User: The target is a DUF4189 domain-containing protein from Gammaproteobacteria.

Target sequence: MVELPGGVCLPPDHQNSPLNNLPSASPPPPVWATRWGAIASDGNGVFGIVNDMPSKRKAQNAAIAACKSQGGGGCIVKREYYNQCAAVVLSETRSAYANAPTKEEALEIGKQDCAATNTGECWVHYSGCSMPVRVN

Starting minibinder: NRKRELLELIFERFQEFYDYVKDNVSESDRGNMRTLLRAMERALEAGDFTSDTLQRLFVDLESLYEEFVFESDDEGAREMIEAIYGIFLLLLAQ

Here is the predicted structure of the unmutated complex.
């Protein structure tokens, strides 16, 4: 008994197994790898932001390092996300973090959140994406 | 359309899952879950059940599933996400 990926179990040397009789005319389905992003901040206007990282931990660590390298004190991760876009919209008193499938949606959400909680000016600090990468 | 029926079921079950966990997970986790809900909704609205679209949804679900399998103490949440994952595998087999 030979076990195949996906849990299919076939006898050894089976002439009609899916592996031996794969249709040559069908392209294989796409295979995607997750890409992570993270936003770190010191709560005092310093940010470290990274995208396209292969793991959550790598994104978190790189974001903290970026925040510290820019002079941040007490940098902590505020957001970690995968396979999507992020925006940071600021006011004098608050940071609005938003995530969405597209950069435009993330910006719109961030701007709306900032405007709903502030009477002063809001401005876009950051927008960007970590999208999955095709590996086949 | 069997693919539409299965994705609608997945969407409904994932909405229930989100409502079940939302008050006990991080803001980041809620954001990732809402993005996946929106992506499924877009696929349903567009009638887009192509292999590329379904595989893109699946990689997001897989990432979430792995987090809950390894990090959640909530057996109910794990059972819900496991069921959703299983239905998605059935969808991919269509």
């Amino acid at each position: 008994m030979v076990e195949l990926p996906g849990g299919v179990c076939l006898p050894p040397d089976h002439q009609n197994s899916p592996l031996n009789n794969l249709p040559s005319a069908s392209p294989p389905p796409p295979v995607w790898a997750t890409r992570w992003g993270a936003i770190a901040s010191d709560g005092n206007g310093v940010f470290g932001i990274v995208n396209d990282m292969p793991s959550k931990r790598k994104a978190q660590n790189a974001a903290i390092a970026a925040c510290k390298s820019q002079g941040g004190g007490g940098c902590i991760v505020k957001r970690e996300y995968y396979n999507q876009c992020a925006a940071v919209v600021l006011s004098e008193t608050r940071s609005a973090y938003a995530n969405a499938p597209t950069k435009e949606e993330a910006l719109e959400i961030g701007k709306q959140d900032c405007a709903a909680t502030n009477t002063g000016e809001c401005w876009v600090h950051y927008s960007g994406c970590s999208m999955p990468v095709r590996v086949n | 359309n069997r693919k539409r029926e299965l994705l609608e079921l997945i969407f409904e079950r994932f909405q229930e899952f989100y409502d079940y966990v939302k008050d006990n997970v991080s803001e980041s986790d809620r954001g990732n879950m809402r993005t996946l809900l929106r992506a499924m909704e877009r696929a349903l609205e567009a009638g887009d059940f192509t292999s590329d679209t379904l595989q893109r949804l699946f990689v997001d679900l897989e990432s979430l599933y792995e987090e809950f399998v390894f990090e959640s103490d909530d057996e109910g949440a794990r059972e819900m996400i496991e069921a959703i994952y299983g239905i998605f595998l059935l969808l991919l087999a269509q």

Model: All structures and binding outcomes here are computer predictions, not measurements.

User: What does changing the binder's N to Q at position 32 do?

Model: It is predicted to be strongly deleterious. On helix 2, N32 rests against target Y82 and hydrogen-bonds to target Q84. With glutamine, no reliable binding arrangement emerges, suggesting that the amide's reach matters.

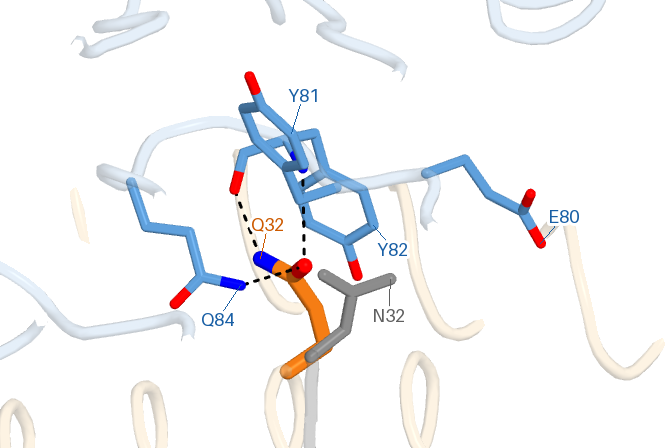
N to Q at position 32, with the old side chain gray, the new one orange, and target residues including Y82 and Q84 blue. Here and below, any dashes link polar atoms that lie close in one sampled model; the discussion ignores those that don't recur across predictions.

User: And T to Q at position 35?

Model: This comes out far behind in the prediction. Both side chains sit against target Q84 and P101 from helix 2, but only threonine hydrogen-bonds to Q84. That loss may outweigh a new contact between binder D52 and target P30.

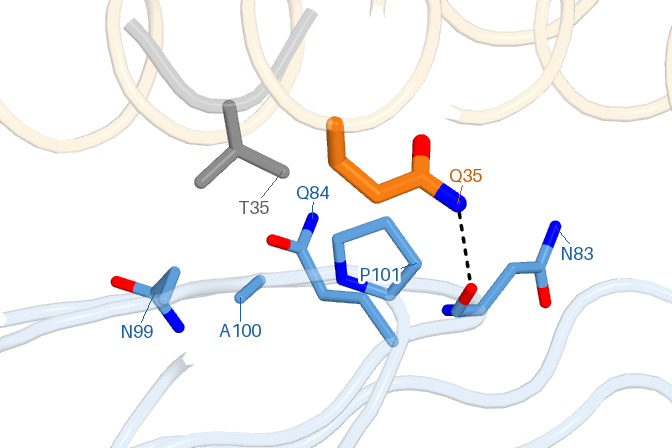
T to Q at position 35, with target Q84 and P101.

User: What about S to Y at position 28?

Model: The variant is predicted to bind much worse. S28, on helix 2, hydrogen-bonds to the backbone and side chain of target E80. Tyrosine leaves the binder's placement uncertain, perhaps because its ring prevents such a close approach.

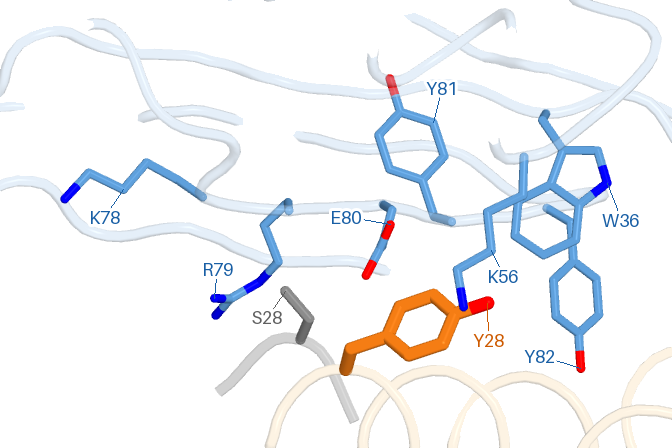
S to Y at position 28, with target R79, E80 and Y81.

User: How does N to K at position 32 fare?

Model: It falls far behind in the prediction. No dependable complex is found, and a long, charged lysine probably cannot reproduce asparagine's fit against target Y82 and Q84.

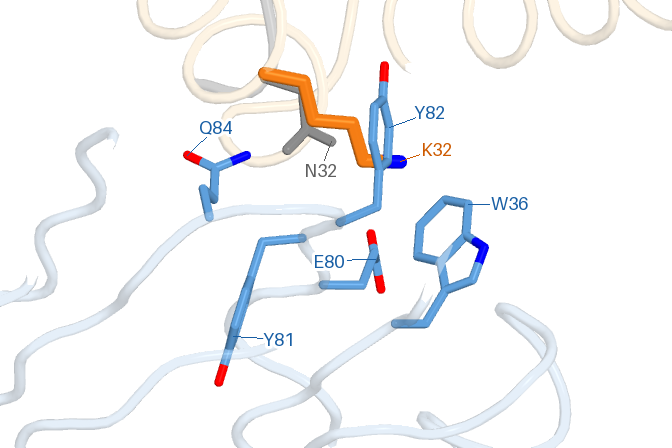
N to K at position 32, overlaid on the earlier pose, with target Y82 and Q84.

User: The next step is V to M at position 59.

Model: That is predicted to be deleterious. On helix 3, valine touches target W32. Methionine also reaches target A33, T34 and P132, but binder Q55 loses contact with target P30, so the added length may disturb the neighboring fit.

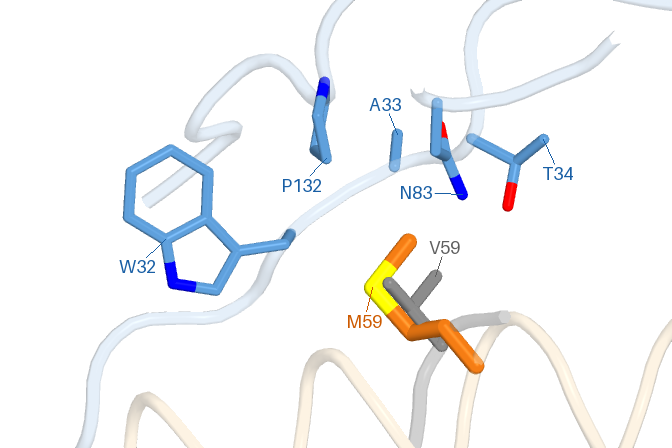
V to M at position 59, with target W32, A33, T34 and P132.

User: What happens with E to D at position 27?

Model: The substitution is predicted to be beneficial, and this variant becomes the current lead. Glutamate on helix 2 forms a salt bridge with target R79, which the shorter aspartate only grazes. The contacts do not explain the gain.

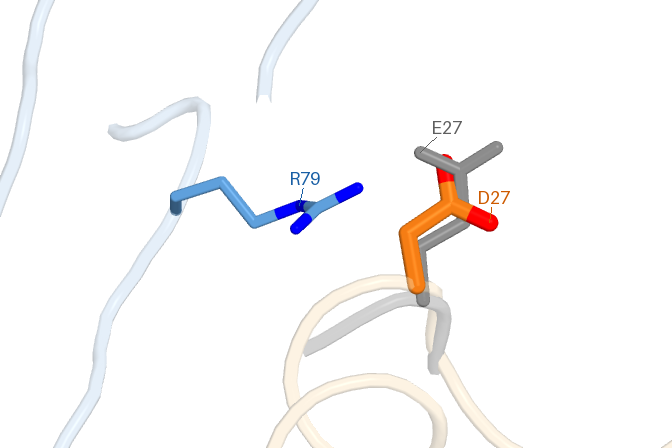
E to D at position 27, with target R79.

User: And E to A at position 67?

Model: It is predicted to be neutral, so E67 stays. Alanine gives up helix 3's contact with target W36 and salt bridge to target K56, while binder R42 gains contact with target P101. The glutamate's interactions appear dispensable here.

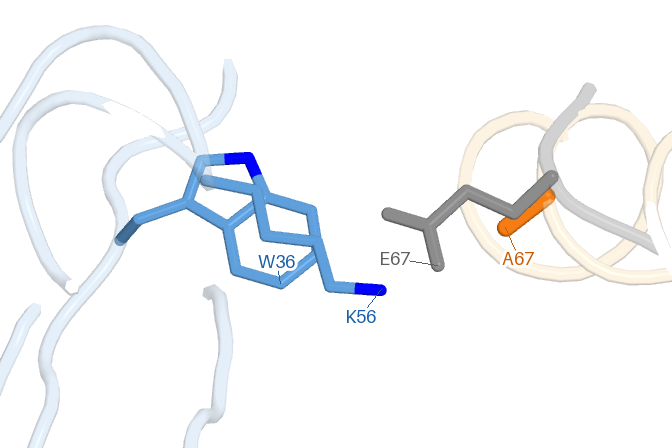
E to A at position 67, with target W36 and K56.

User: What does S to Q at position 28 do?

Model: Predicted binding is much worse. Serine hydrogen-bonds to the backbone of target E80, whereas glutamine yields no trustworthy placement. Polarity alone seems insufficient, and small size probably matters.

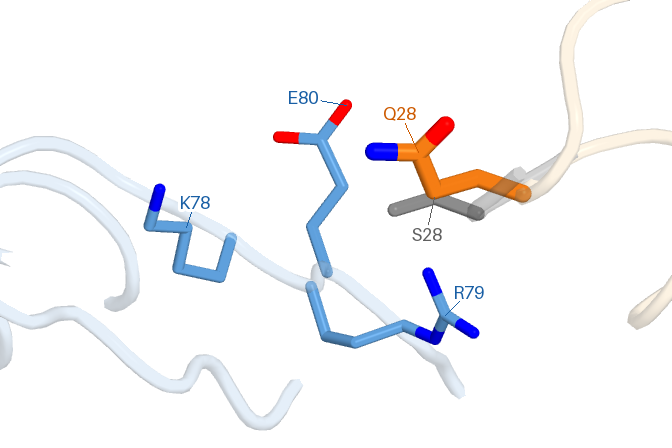
S to Q at position 28, with target K78, R79 and E80.

User: How about L to Y at position 64?

Model: This step is predicted to be strongly deleterious. L64, on helix 3, only brushes target Y82, yet tyrosine leaves the complex unresolved. There may be no room for the larger ring.

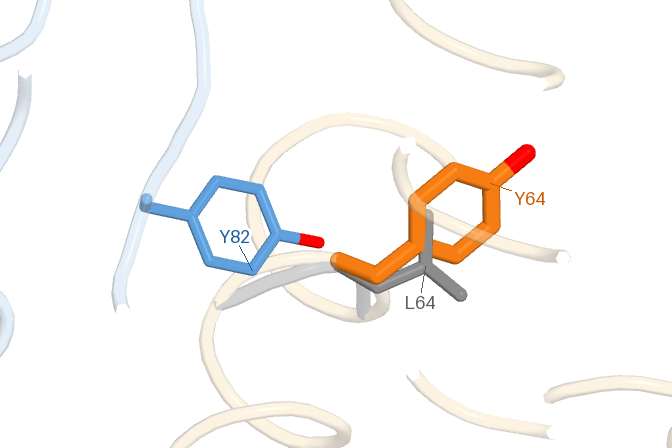
L to Y at position 64, overlaid on the earlier pose, with target Y82.

User: And V to N at position 59?

Model: It comes out about level in the prediction, and valine stays. Asparagine keeps the contact with target W32 and hydrogen-bonds to target T34, while binder R42 meets target P101. The bond may merely repay the cost of removing water from the amide.

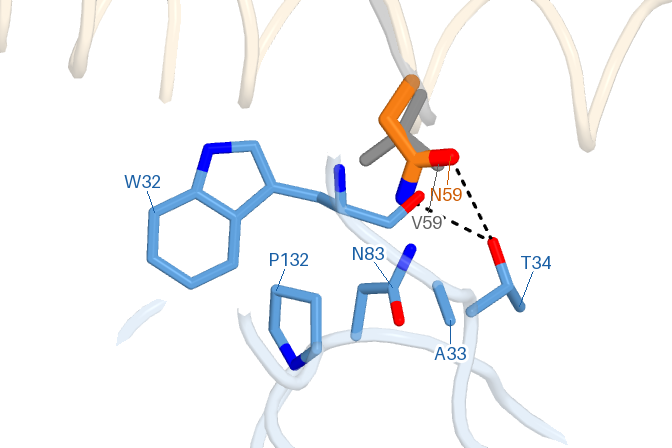
V to N at position 59, with target W32 and T34.

User: What about Q to Y at position 55?

Model: This is predicted to bind better and joins D27 in the current lead. On helix 3, glutamine touches target P29, while tyrosine covers both P29 and P30, plausibly because aromatic rings stack well against prolines. Binder D52 also gains a salt bridge to target R134, binder R56 a hydrogen bond to target N83's backbone, and binder R42 contact with target P101.

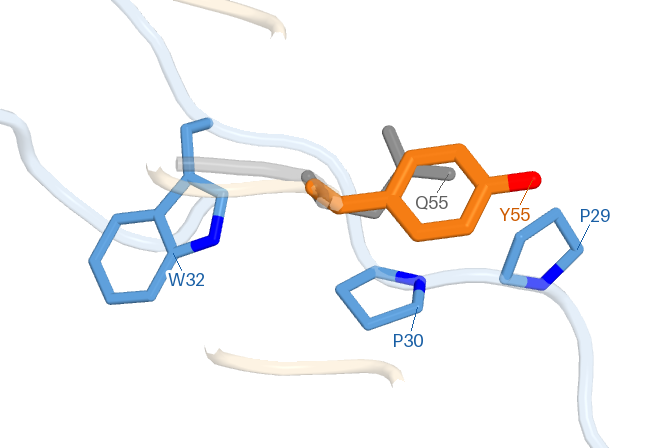
Q to Y at position 55, with target P29, P30 and W32.

User: Next is R to I at position 38.

Model: It comes out ahead in the prediction and is carried forward. This helix 2 position loses its salt bridge to target E105 but stays against target P101. A compact hydrophobic side chain may suit the proline better than flexible arginine does, even though binder R42 loses its own contact there.

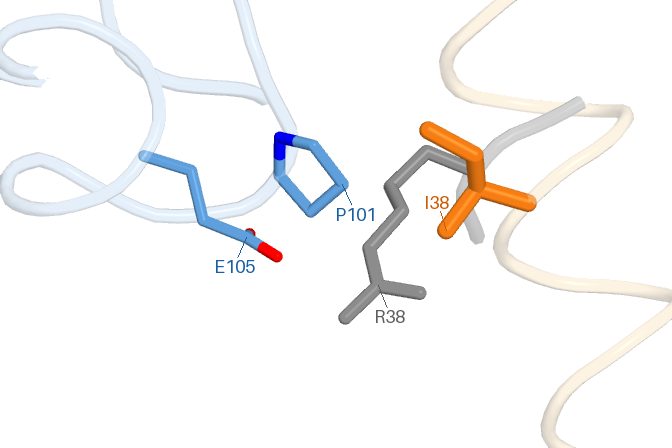
R to I at position 38, with target P101 and E105.

User: What does V to N at position 59 do in this background?

Model: Now it is predicted to be deleterious. Asparagine again touches target W32 and bonds to target T34, but the binder shifts. Its S51 meets target P30, while hydrogen bonds from binder N32 to target N99 and binder R56 to target N83's backbone disappear. A substitution's effect seems to depend on the surrounding design.

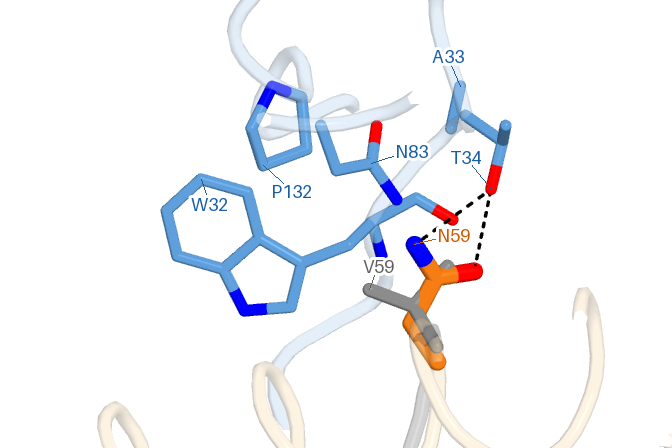
V to N at position 59, with target W32, T34 and N83.

User: And F to I at position 58?

Model: The variant is predicted to bind worse. Neither helix 3 residue touches the target consistently, but the binder moves and its N32 loses the hydrogen bond to target N99. Phenylalanine may support the interface from within the binder.

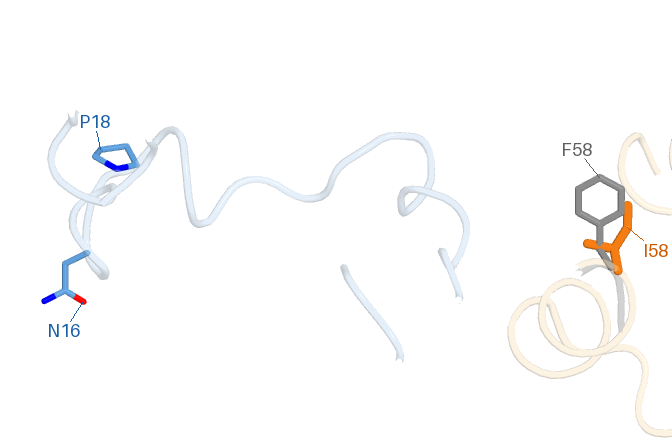
F to I at position 58, with target N16 and P18.

User: How does S to D at position 51 fare?

Model: The prediction is neutral, so serine stays. From helix 3, it skims target P29 and P30. Aspartate sits more firmly against P30, but proline offers its charge no partner.

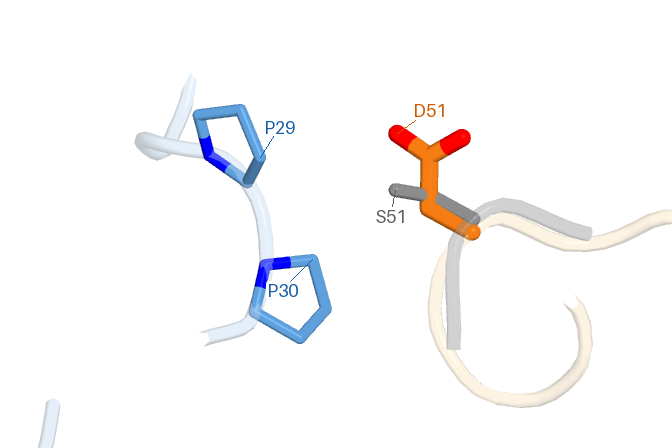
S to D at position 51, with target P29 and P30.

User: What about Y to W at position 55?

Model: Predicted binding is about the same, and tyrosine is kept. Tryptophan still covers target P29 and P30 but lacks tyrosine's contact with target L19 in the current lead. Either ring seems to suit the prolines.

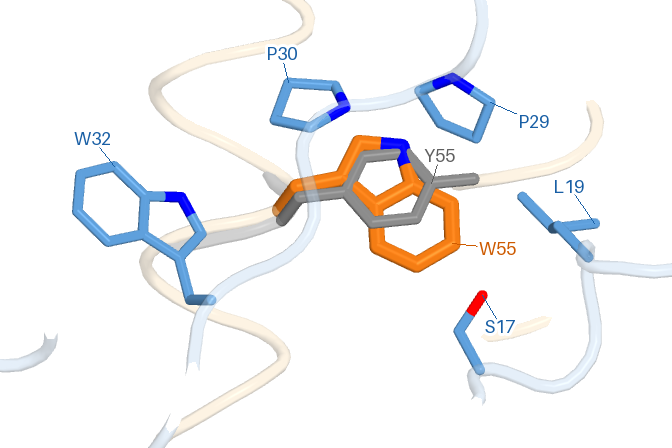
Y to W at position 55, with target L19, P29 and P30.

User: What is the effect of V to H at position 59?

Model: It is predicted to bind far worse. Histidine keeps valine's contact with target W32, reaches target A33 and hydrogen-bonds to target T34. The binder is displaced, however: its T35 now touches target A100 and bonds to that residue's backbone, while its N32 loses the hydrogen bond to target N99. The ring may be too bulky to fit without unsettling the rest of the interface.

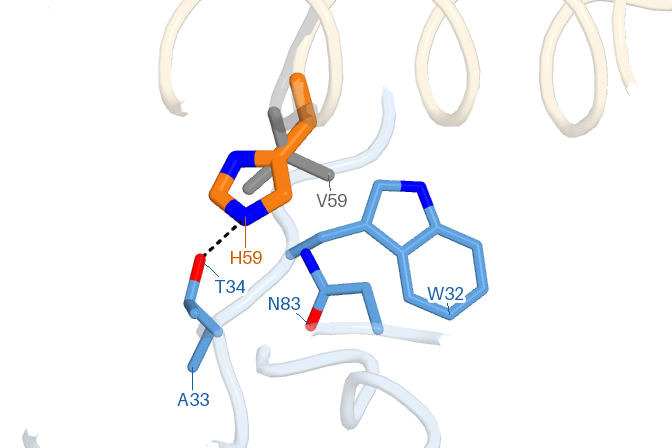
V to H at position 59, with target W32, A33 and T34.

User: And G to E at position 86?

Model: This is predicted to be neutral and is not adopted. The position lies on helix 4, where neither residue makes lasting contact with the target.

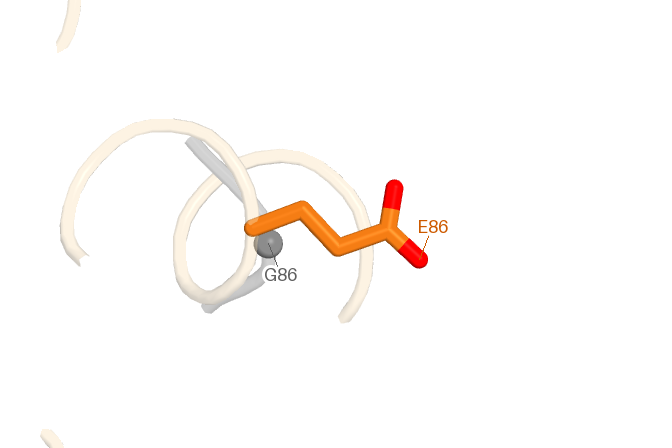
G to E at position 86, with no target residue close enough to draw.

User: What happens with E to F at position 67?

Model: It comes out behind in the prediction. This position's contacts with target W36 and K56 vanish and the binder shifts, losing hydrogen bonds from its N32, S63 and L64 backbone to target N99, T34 and Y82, respectively. Binder S51 and D60 gain contacts with target P30 and Y82. Since alanine is tolerated in an earlier lead, the shift is a likelier cause than the missing salt bridge to K56.

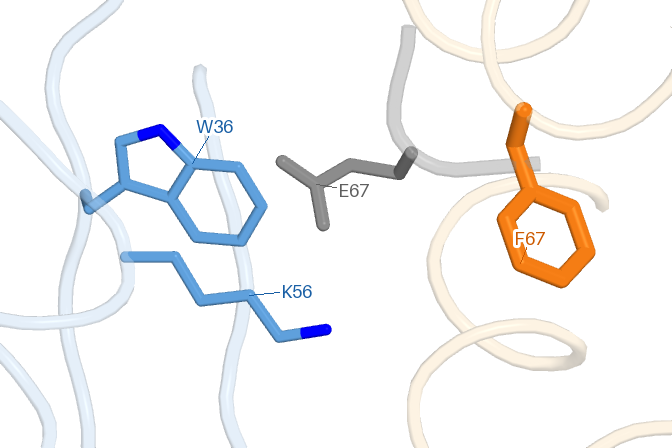
E to F at position 67, with target W36 and K56.

User: Which design is best overall?

Model: The current lead is, and it is predicted to bind far better than the start. It carries E to D at position 27, R to I at position 38 and Q to Y at position 55.

Final sequence: NRKRELLELIFERFQEFYDYVKDNVSDSDRGNMRTLLIAMERALEAGDFTSDTLYRLFVDLESLYEEFVFESDDEGAREMIEAIYGIFLLLLAQ

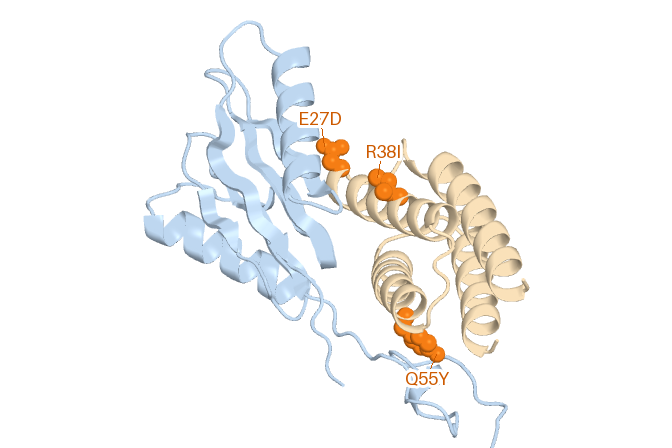
The final complex, with the target pale blue, the binder pale orange and the substituted side chains as orange spheres.

User: What does this target want from a binder?

Model: The predictions favor short polar side chains on helix 2: S28 against target E80, N32 against target Y82, Q84 and N99, and T35 bonding to target Q84. They also favor nonpolar surfaces against the target's rings, with binder I38 on P101, V59 on W32, and an aromatic residue at position 55 over P29 and P30. Binder D52, R56, D60 and S63 add polar contacts, though no step tests them directly.

Salt bridges from binder positions 27, 38 and 67 appear dispensable, and aspartate is preferred at 27. The predictions argue against longer side chains at 28, 32 and 35, bulkier ones at 59, 64 and 67, and replacing F58 with isoleucine.